# Side-chain swaps in an antibody against a colicin D immunity domain protein

The target was a Sphingobacterium protein containing a colicin D immunity protein domain, and the sequence used may be just one domain of it.

Target sequence: MTKGSTNTENTNFQKYLDLIRGFLSKEITSSVFETRFLQLRREDSQWMKSFSDHKGYRILDTLFLDVDEYVPDELYDLRDQFNINESELRKRLSAHLILLEQILL

The site combined a helical face with a neighboring loop. The helices offered acidic residues (Asp61, Asp66, Asp68, Glu69), basic ones (Arg41, Arg42) and the hydrophobic Phe64 and Leu65. The loop mixed Val71, Leu75 and Phe82 with Asp77 and Asp80. The binder was an antibody Fv.

Starting design: VH: EVQLVESGGGLVQPGRSLRLSCAASGFTFSNYGMHWVRQVPGKGLEWVSGISGDGSTTGYVKSVKGRFTISRDNAKNSLYLQMNSLRAEDTALYYCVKTRLRKTPYDPLISWGQGTLVTVSS VL: DIQMTQSPSTLSASVGDRVTITCRASQSIGRDLAWYQQKPGKAPKFLIYKGSRLHRGTPSRFSGSGDGTEFSLTISSLQPDDFATYYCLEYDNWPFTFGQGTKVEIK

Computed backbone of the complex, before any changes:
Amino acid sequence: MTKGSTNTENTNFQKYLDLIRGFLSKEITSSVFETRFLQLRREDSQWMKSFSDHKGYRILDTLFLDVDEYVPDELYDLRDQFNINESELRKRLSAHLILLEQILL
Amino acid sequence: EVQLVESGGGLVQPGRSLRLSCAASGFTFSNYGMHWVRQVPGKGLEWVSGISGDGSTTGYVKSVKGRFTISRDNAKNSLYLQMNSLRAEDTALYYCVKTRLRKTPYDPLISWGQGTLVTVSS
Amino acid sequence: DIQMTQSPSTLSASVGDRVTITCRASQSIGRDLAWYQQKPGKAPKFLIYKGSRLHRGTPSRFSGSGDGTEFSLTISSLQPDDFATYYCLEYDNWPFTFGQGTKVEIK
């Protein structure tokens, strides 16, 4: 048992980062990313503990809200104040990945 | 600008039927889930029914299931609620409500009409 | 079906006060909670979704928090426009469930 550390939760943290990297490198599509990223969040039974203990989870929370608002281009509507298209999603993920990578160090 | 205009409310006797309509404009109607929410004057809010953008998924609160039918006509930008076997407890102001743009019907209730009053009384 | 318990039912406050309203779900709803403001004779106004994200146009004095079963709405410095009834809504799955409401009235 790992003493005095929440680093066992870092296994899930790394999985989130791997998905973001795969999407930004175009290894996976936006639809695959959305599905897997939201599913990983849904399956993360330690989310509340990690959220209070791990600075990266506050950044991840913001990104989950952004992915929740993402729509593909065929549904994108400038009149809808909730729309985040793929271009905007990539911009937000790129900016936050830098911060997430620093937290791993 | 999103506009939702309800109509078809009125005074009816128990056991009778009404059909509510909601005319929608200012957005691509078929892309959005739509809902009916009711409120007894001076009381709280109750979700009544929802329908997905393409009409393939519907749901109802237990007290109206089997009596009410939600439907939509995407060509006419219109939402409907057929209310059969009306009871006194169905008396309320009925709101037409739009969600945000999503693939699923489980989304917050965003834009609301002004409501149409249904009174069920003998 | 999910039970939503909102408290308090009525809250008396003065302009400038910090007020907090709570909602408890009978089972986990994740982050799928919204907050609404309603004034007499008007339709509800959408304020917050996903427990904490402000709808565009919601003043920054409003904040939401919570995940799972416990959620709160806080107004950091109550303004005259904020005297109204507030409702939470769980939207995790159909049927959606509103809390019974909290009337915030002038002290």

Numbering runs sequentially along each chain, without an antibody numbering scheme. Binder residues carry VH or VL, and all others belong to the target. Each round was compared with the template, the best design up to that point. Every structure and binding verdict here came from prediction, and none was measured.

## Round 1: VL Arg53Tyr

VL Arg53Tyr was disfavored by the calculation. In CDR-L2, the arginine had formed salt bridges with Asp66 and Glu69, rested against Leu65 and hydrogen-bonded to its backbone. The tyrosine variant could not be placed reliably, so its contacts were unknown, though losing a positive charge beside these acids was a plausible cost.

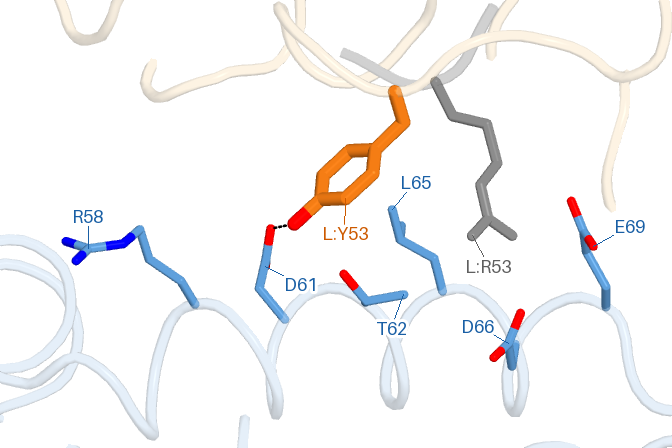
VL Arg53Tyr near Leu65, Asp66 and Glu69, with the old side chain gray, the new one orange and target residues blue. The close-ups each come from a single predicted structure, whose polar contacts are dashed; the discussion ignores those that don't recur across predictions.

## Round 2: VL Gly30Tyr

By the model, VL Gly30Tyr made the design far more likely to bind, and it entered the template. Glycine at this CDR-L1 position had made no lasting contact, whereas tyrosine lay against Arg41, Arg42 and Phe64. Aromatic rings pair well with both arginines and other rings, so the swap probably put unused surface to work.

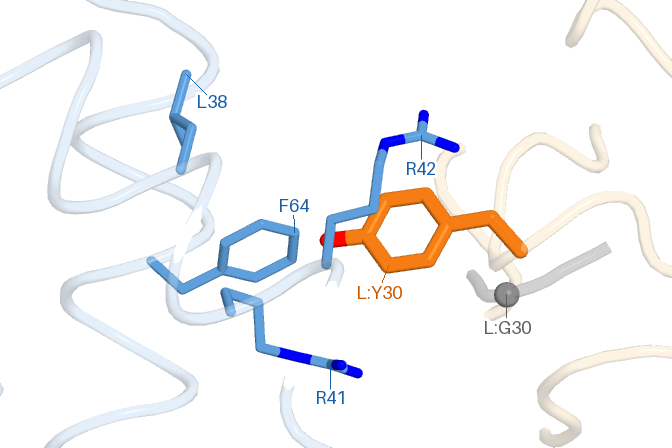
VL Gly30Tyr beside Leu38, Arg41, Arg42 and Phe64.

## Round 3: VH Arg100Phe

VH Arg100Phe was predicted to destabilize the complex. This CDR-H3 arginine had paired with Asp68 while leaning on Phe82. Phenylalanine kept only the Phe82 contact, and VL Arg56 stopped packing against Gln81. A new hydrogen bond from VH Tyr32 to Asp77 apparently did not compensate.

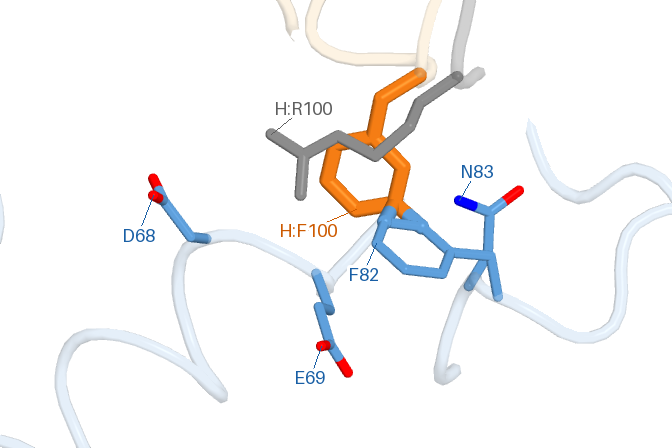
VH Arg100Phe with Asp68, Glu69, Phe82 and Asn83.

## Round 4: VH Asn31Tyr + VH Arg100Asn

The calculation disfavored VH Asn31Tyr + VH Arg100Asn. In CDR-H1, VH Asn31 had only grazed Leu75, while tyrosine covered Leu75 and Asp77 and hydrogen-bonded to the Glu74 backbone. VH Asn100 stayed against Phe82 and hydrogen-bonded to Asn83, but gave up the Asp68 salt bridge. That loss may have outweighed the gains, although neither swap was tested alone.

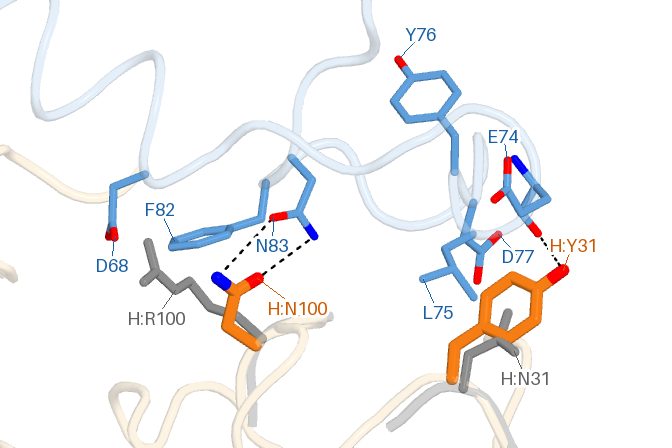
VH Asn31Tyr + VH Arg100Asn with Asp68, Glu74, Leu75, Asp77, Phe82 and Asn83.

## Round 5: VH Leu101Pro

VH Leu101Pro was predicted to stabilize the complex and was carried forward. Leucine had packed against Val71 and Leu75, while proline merely brushed them, along with Asp80 and Asn83. VH Asn31 settled onto Leu75, and VH Lys103 lost its salt bridge to Glu34. These contacts did not readily explain the gain. Proline restricts the backbone and may have held CDR-H3 in a suitable shape.

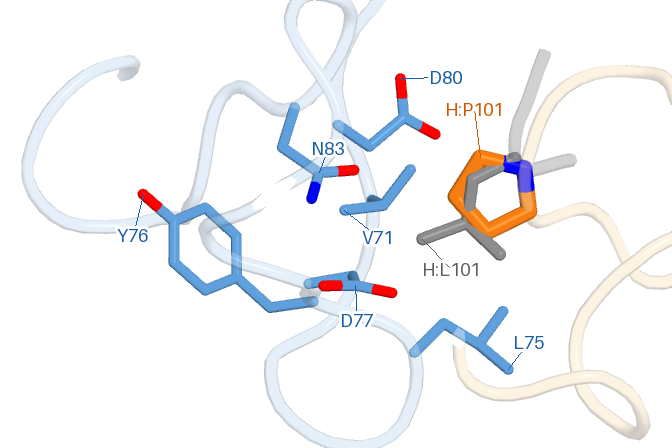
VH Leu101Pro near Val71, Leu75, Asp80 and Asn83.

## Round 6: VL Arg31Phe + VL Arg56Leu

With VL Arg31Phe + VL Arg56Leu, binding was much less likely, by the model. VL Arg31, in CDR-L1, had paired with Asp61 and touched Phe64, despite the like charge of Arg41 nearby. Phenylalanine lost the salt bridge and lay against Arg41, Arg42 and Phe64, while VL Tyr30 lost its hold on Arg41 and Phe64. In CDR-L2, VL Leu56 traded the arginine's hydrogen bonds to Gln81 for contact with Phe82. Either swap could have contributed.

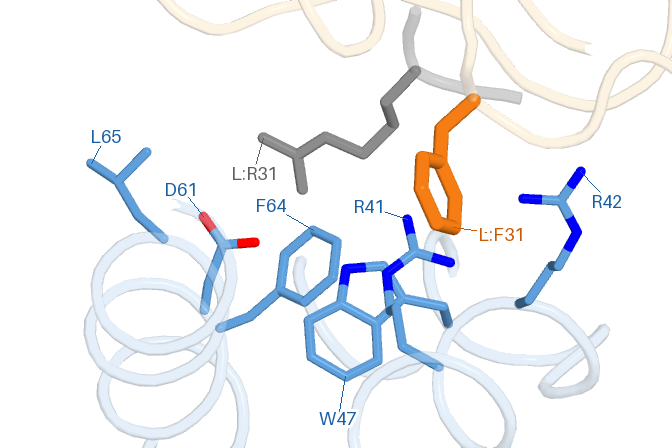
VL Arg31Phe with Arg41, Arg42, Asp61 and Phe64.

## Round 7: VH Tyr32His + VH Pro101Ile

VH Tyr32His + VH Pro101Ile was disfavored by the calculation. The CDR-H1 tyrosine had packed against Asp80 and hydrogen-bonded to it, but the shorter histidine scarcely reached it. Isoleucine made fuller contact than proline with Leu75, Asp80 and Asn83, adding a backbone hydrogen bond to Asp80. VH Thr28 lost its backbone bond to Asp77. The cost could not be assigned to one swap.

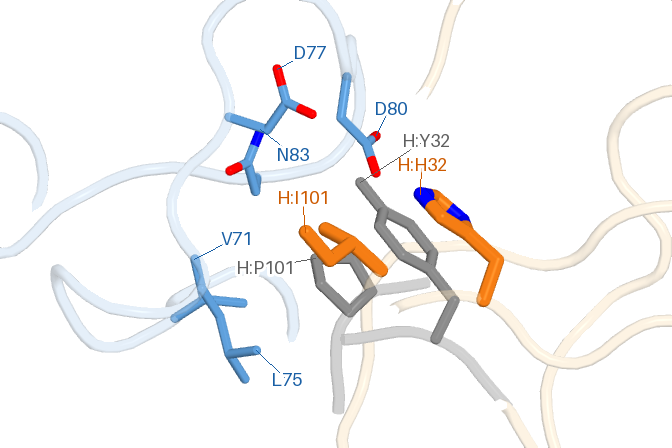
VH Tyr32His + VH Pro101Ile near Leu75, Asp77, Asp80 and Asn83.

## Round 8: VL Arg31Lys + VL Asp92Asn

VL Arg31Lys + VL Asp92Asn was predicted to destabilize the complex severely. Lysine kept the Asp61 salt bridge but moved from Phe64 to Leu65, and VL Tyr30 again came away from Arg41 and Phe64. In CDR-L3, neutral VL Asn92 lost the aspartate's salt bridge to Arg42. Keeping the charge at VL position 31 was therefore not enough to protect this pair.

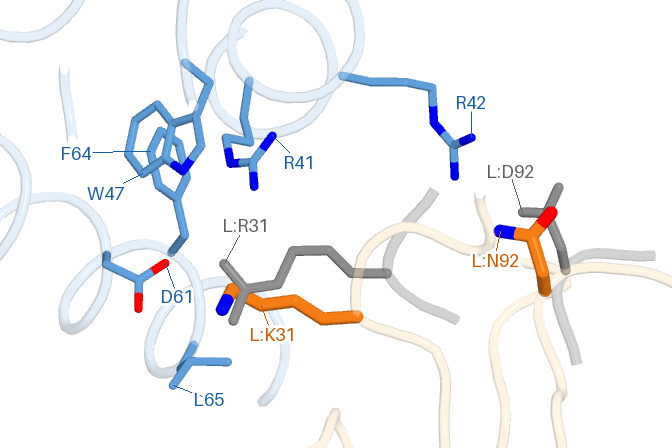
VL Arg31Lys + VL Asp92Asn with Arg41, Arg42, Asp61, Phe64 and Leu65.

## Round 9: VH Arg100Lys

By the model, VH Arg100Lys left the design less likely to bind. Lysine retained both the Asp68 salt bridge and the Phe82 contact, and even added a hydrogen bond to the Asp68 backbone. The contacts offered no explanation. Perhaps arginine's flat, longer-reaching guanidinium group fitted better than a compact amine.

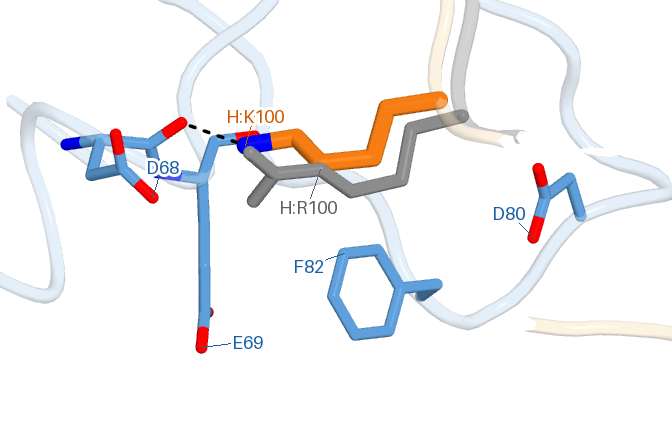
VH Arg100Lys beside Asp68, Glu69, Asp80 and Phe82.

## Round 10: VH Pro101Trp

The calculation strongly disfavored VH Pro101Trp. Tryptophan packed against Val71 and Leu75, which proline had only skimmed, and VH Lys103 regained Glu34. However, VH Asn31 left Leu75, and VH Arg102 lost its hydrogen bond to the Asp68 backbone. Replacing proline with so much bulk probably disturbed the surrounding loops.

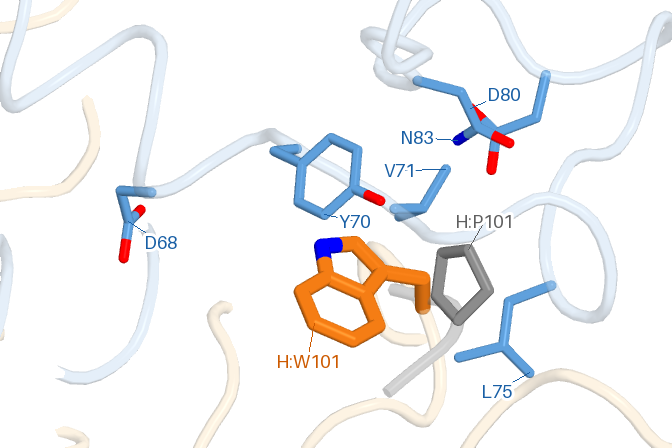
VH Pro101Trp near Asp68, Val71, Leu75 and Asp80.

## Round 11: VH Arg100Tyr

A large destabilization was predicted for VH Arg100Tyr. Like phenylalanine, tyrosine kept Phe82 but could form no salt bridge with Asp68. VH Arg102 picked up ionic contacts with Asp68 and Glu34, while VL Lys50 slipped off Phe64. Together with the lysine result, this suggested that the position needed arginine's shape as well as its charge.

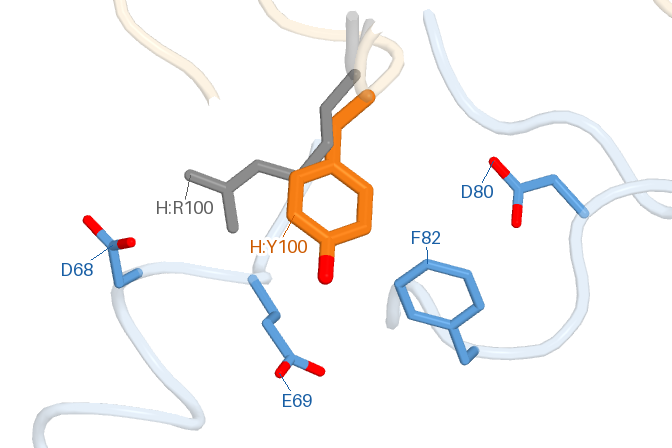
VH Arg100Tyr with Asp68, Glu69, Asp80 and Phe82.

## Round 12: VH Gly26Arg + VL Arg31Met

VH Gly26Arg + VL Arg31Met made binding far less likely, by the model. In CDR-H1, VH position 26 only grazed Arg79, as either glycine or arginine. VL Met31 packed against Arg41 and Phe64 but lacked the Asp61 salt bridge. That made the VL swap the likelier cause, though it was not isolated.

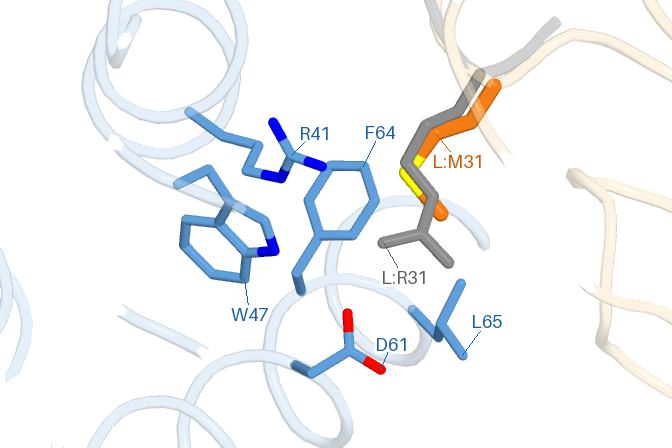
VL Arg31Met beside Arg41, Asp61, Phe64 and Leu65.

## Round 13: VL Tyr30Phe

The calculation had no clear preference for or against VL Tyr30Phe, so the template kept tyrosine. Phenylalanine met the same partners: Arg41, Arg42 and Phe64. The ring therefore seemed to supply the benefit, with little help from the hydroxyl.

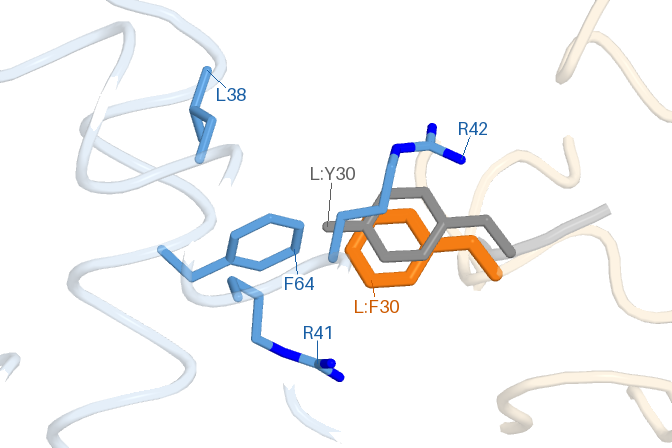
VL Tyr30Phe with Leu38, Arg41, Arg42 and Phe64.

## Round 14: VH Asn31Phe + VL Tyr49Val

VH Asn31Phe + VL Tyr49Val was favored by the calculation, and both swaps joined the template. Asparagine had touched Leu75, whereas VH Phe31 spread across Leu75, Tyr76 and Asp77. Nearby, VH Tyr32 gained contact with Asp77, and VH Pro101 with Asn83. The framework residue VL Tyr49 had hydrogen-bonded to Glu69 and packed against it and Phe82, but valine made no persistent contact. Broader coverage of the target loop was a plausible reason for the gain, but the credit belonged to the pair.

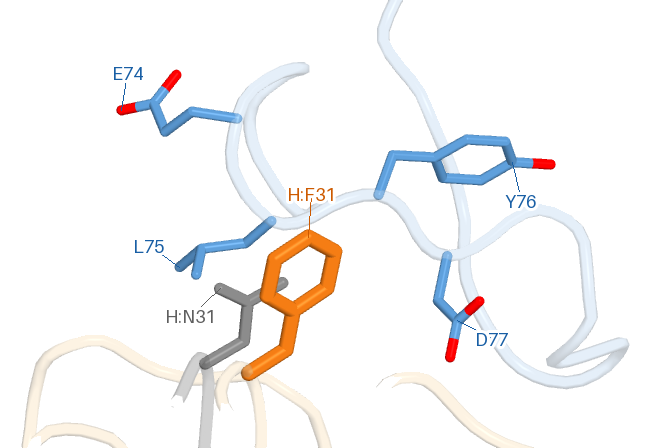
VH Asn31Phe with Glu74, Leu75, Tyr76 and Asp77.

## Round 15: VH Tyr32Arg

VH Tyr32Arg left the predicted stability about the same and was not kept. Tyrosine had hydrogen-bonded to and packed against Asp77 and Asp80, and arginine formed salt bridges with both instead. These acids seemed to accept either a neutral or a charged donor with enough reach.

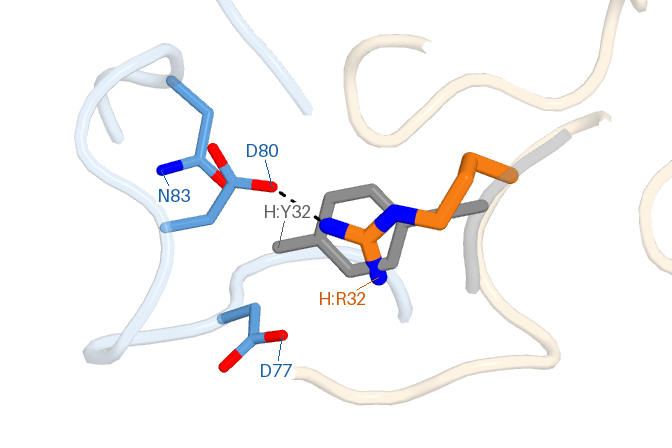
VH Tyr32Arg near Asp77, Asp80 and Asn83.

## Round 16: VL Lys50Tyr

VL Lys50Tyr was predicted to destabilize the complex considerably. Tyrosine preserved this CDR-L2 lysine's packing against Phe64, Leu65 and Asp68, but not its salt bridge to Asp68. VL Tyr30 also lost Arg41, and VL Arg31 lost Phe64. The missing charge and the ring's effect on its neighbors may both have mattered.

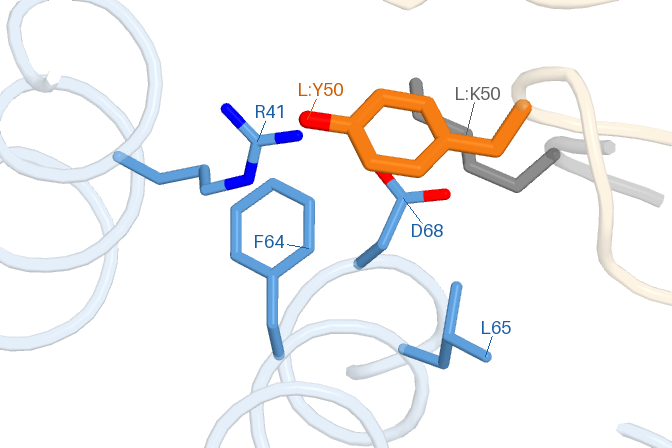
VL Lys50Tyr with Arg41, Phe64, Leu65 and Asp68.

## Round 17: VH Thr28Arg

With VH Thr28Arg, the design was about as likely to bind, by the model, and the template stood. The CDR-H1 threonine had hydrogen-bonded to Asp77 and Arg79. Arginine kept only the backbone bond to Asp77, packed against that residue and brought a like charge near Arg79. The gains and losses may have canceled.

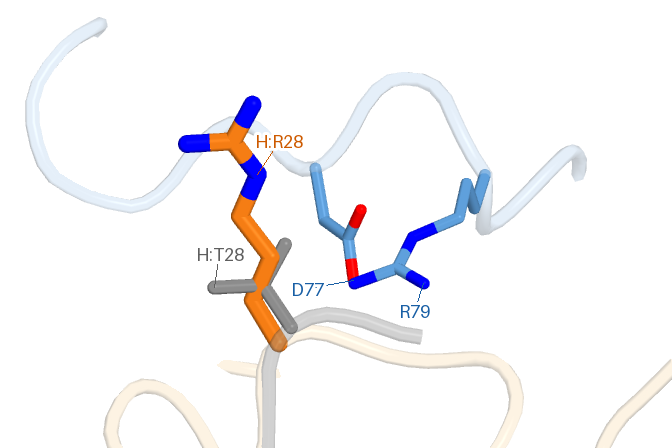
VH Thr28Arg beside Asp77 and Arg79.

## Round 18: VL Arg31Trp

VL Arg31Trp was heavily disfavored by the calculation. Tryptophan abandoned the Asp61 salt bridge and lay against Arg41, Arg42 and Phe64, the patch VL Tyr30 already used. VL Tyr30 lost Arg41, and VL Asp32 lost its salt bridge to Arg42. This lone swap supported what the paired ones had suggested: arginine here could reach both Asp61 and Phe64 without displacing its neighbors.

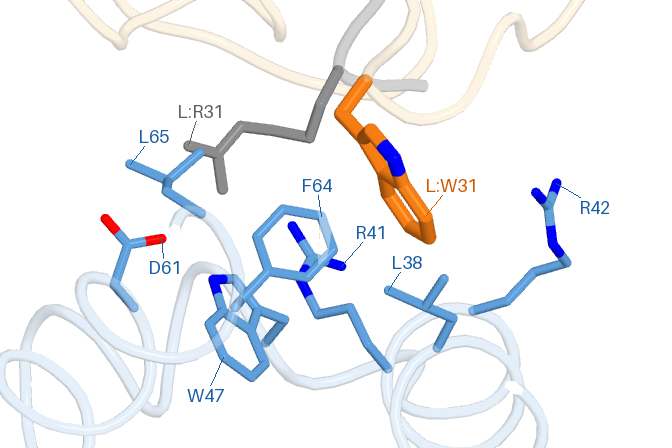
VL Arg31Trp with Arg41, Arg42, Asp61 and Phe64.

## The best design and what the predictions favored

The best design was the template from round 14, carrying VH Asn31Phe + VH Leu101Pro + VL Gly30Tyr + VL Tyr49Val. Its interface was modelled with confidence, and it was predicted to be far more likely to bind than the starting design.

Final design: VH: EVQLVESGGGLVQPGRSLRLSCAASGFTFSFYGMHWVRQVPGKGLEWVSGISGDGSTTGYVKSVKGRFTISRDNAKNSLYLQMNSLRAEDTALYYCVKTRPRKTPYDPLISWGQGTLVTVSS VL: DIQMTQSPSTLSASVGDRVTITCRASQSIYRDLAWYQQKPGKAPKFLIVKGSRLHRGTPSRFSGSGDGTEFSLTISSLQPDDFATYYCLEYDNWPFTFGQGTKVEIK

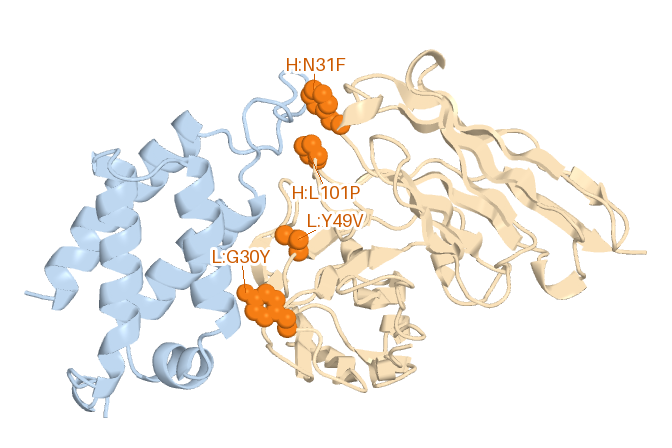
The whole final complex, with the target pale blue, the binder pale orange and side chains that differ from the start as orange spheres.

On the helical face, the predictions favored positive side chains opposite the acids: VL Arg31 at Asp61, VL Lys50 and VH Arg100 at Asp68, and VL Arg53 at Asp66 and Glu69. Beside these, the patch of Arg41, Arg42 and Phe64 suited an aromatic ring at VL position 30, either tyrosine or phenylalanine.

At the target loop, they favored proline at VH position 101 and a long hydrogen-bond donor, tyrosine or arginine, at VH position 32. Phenylalanine at VH position 31 covered Leu75 and Tyr76, though it was tested only alongside VL Tyr49Val.

The predictions argued against trading salt bridges for aromatic packing, treating lysine as equivalent to arginine, and adding bulk at VH position 101 or VL position 31 that displaced neighboring contacts.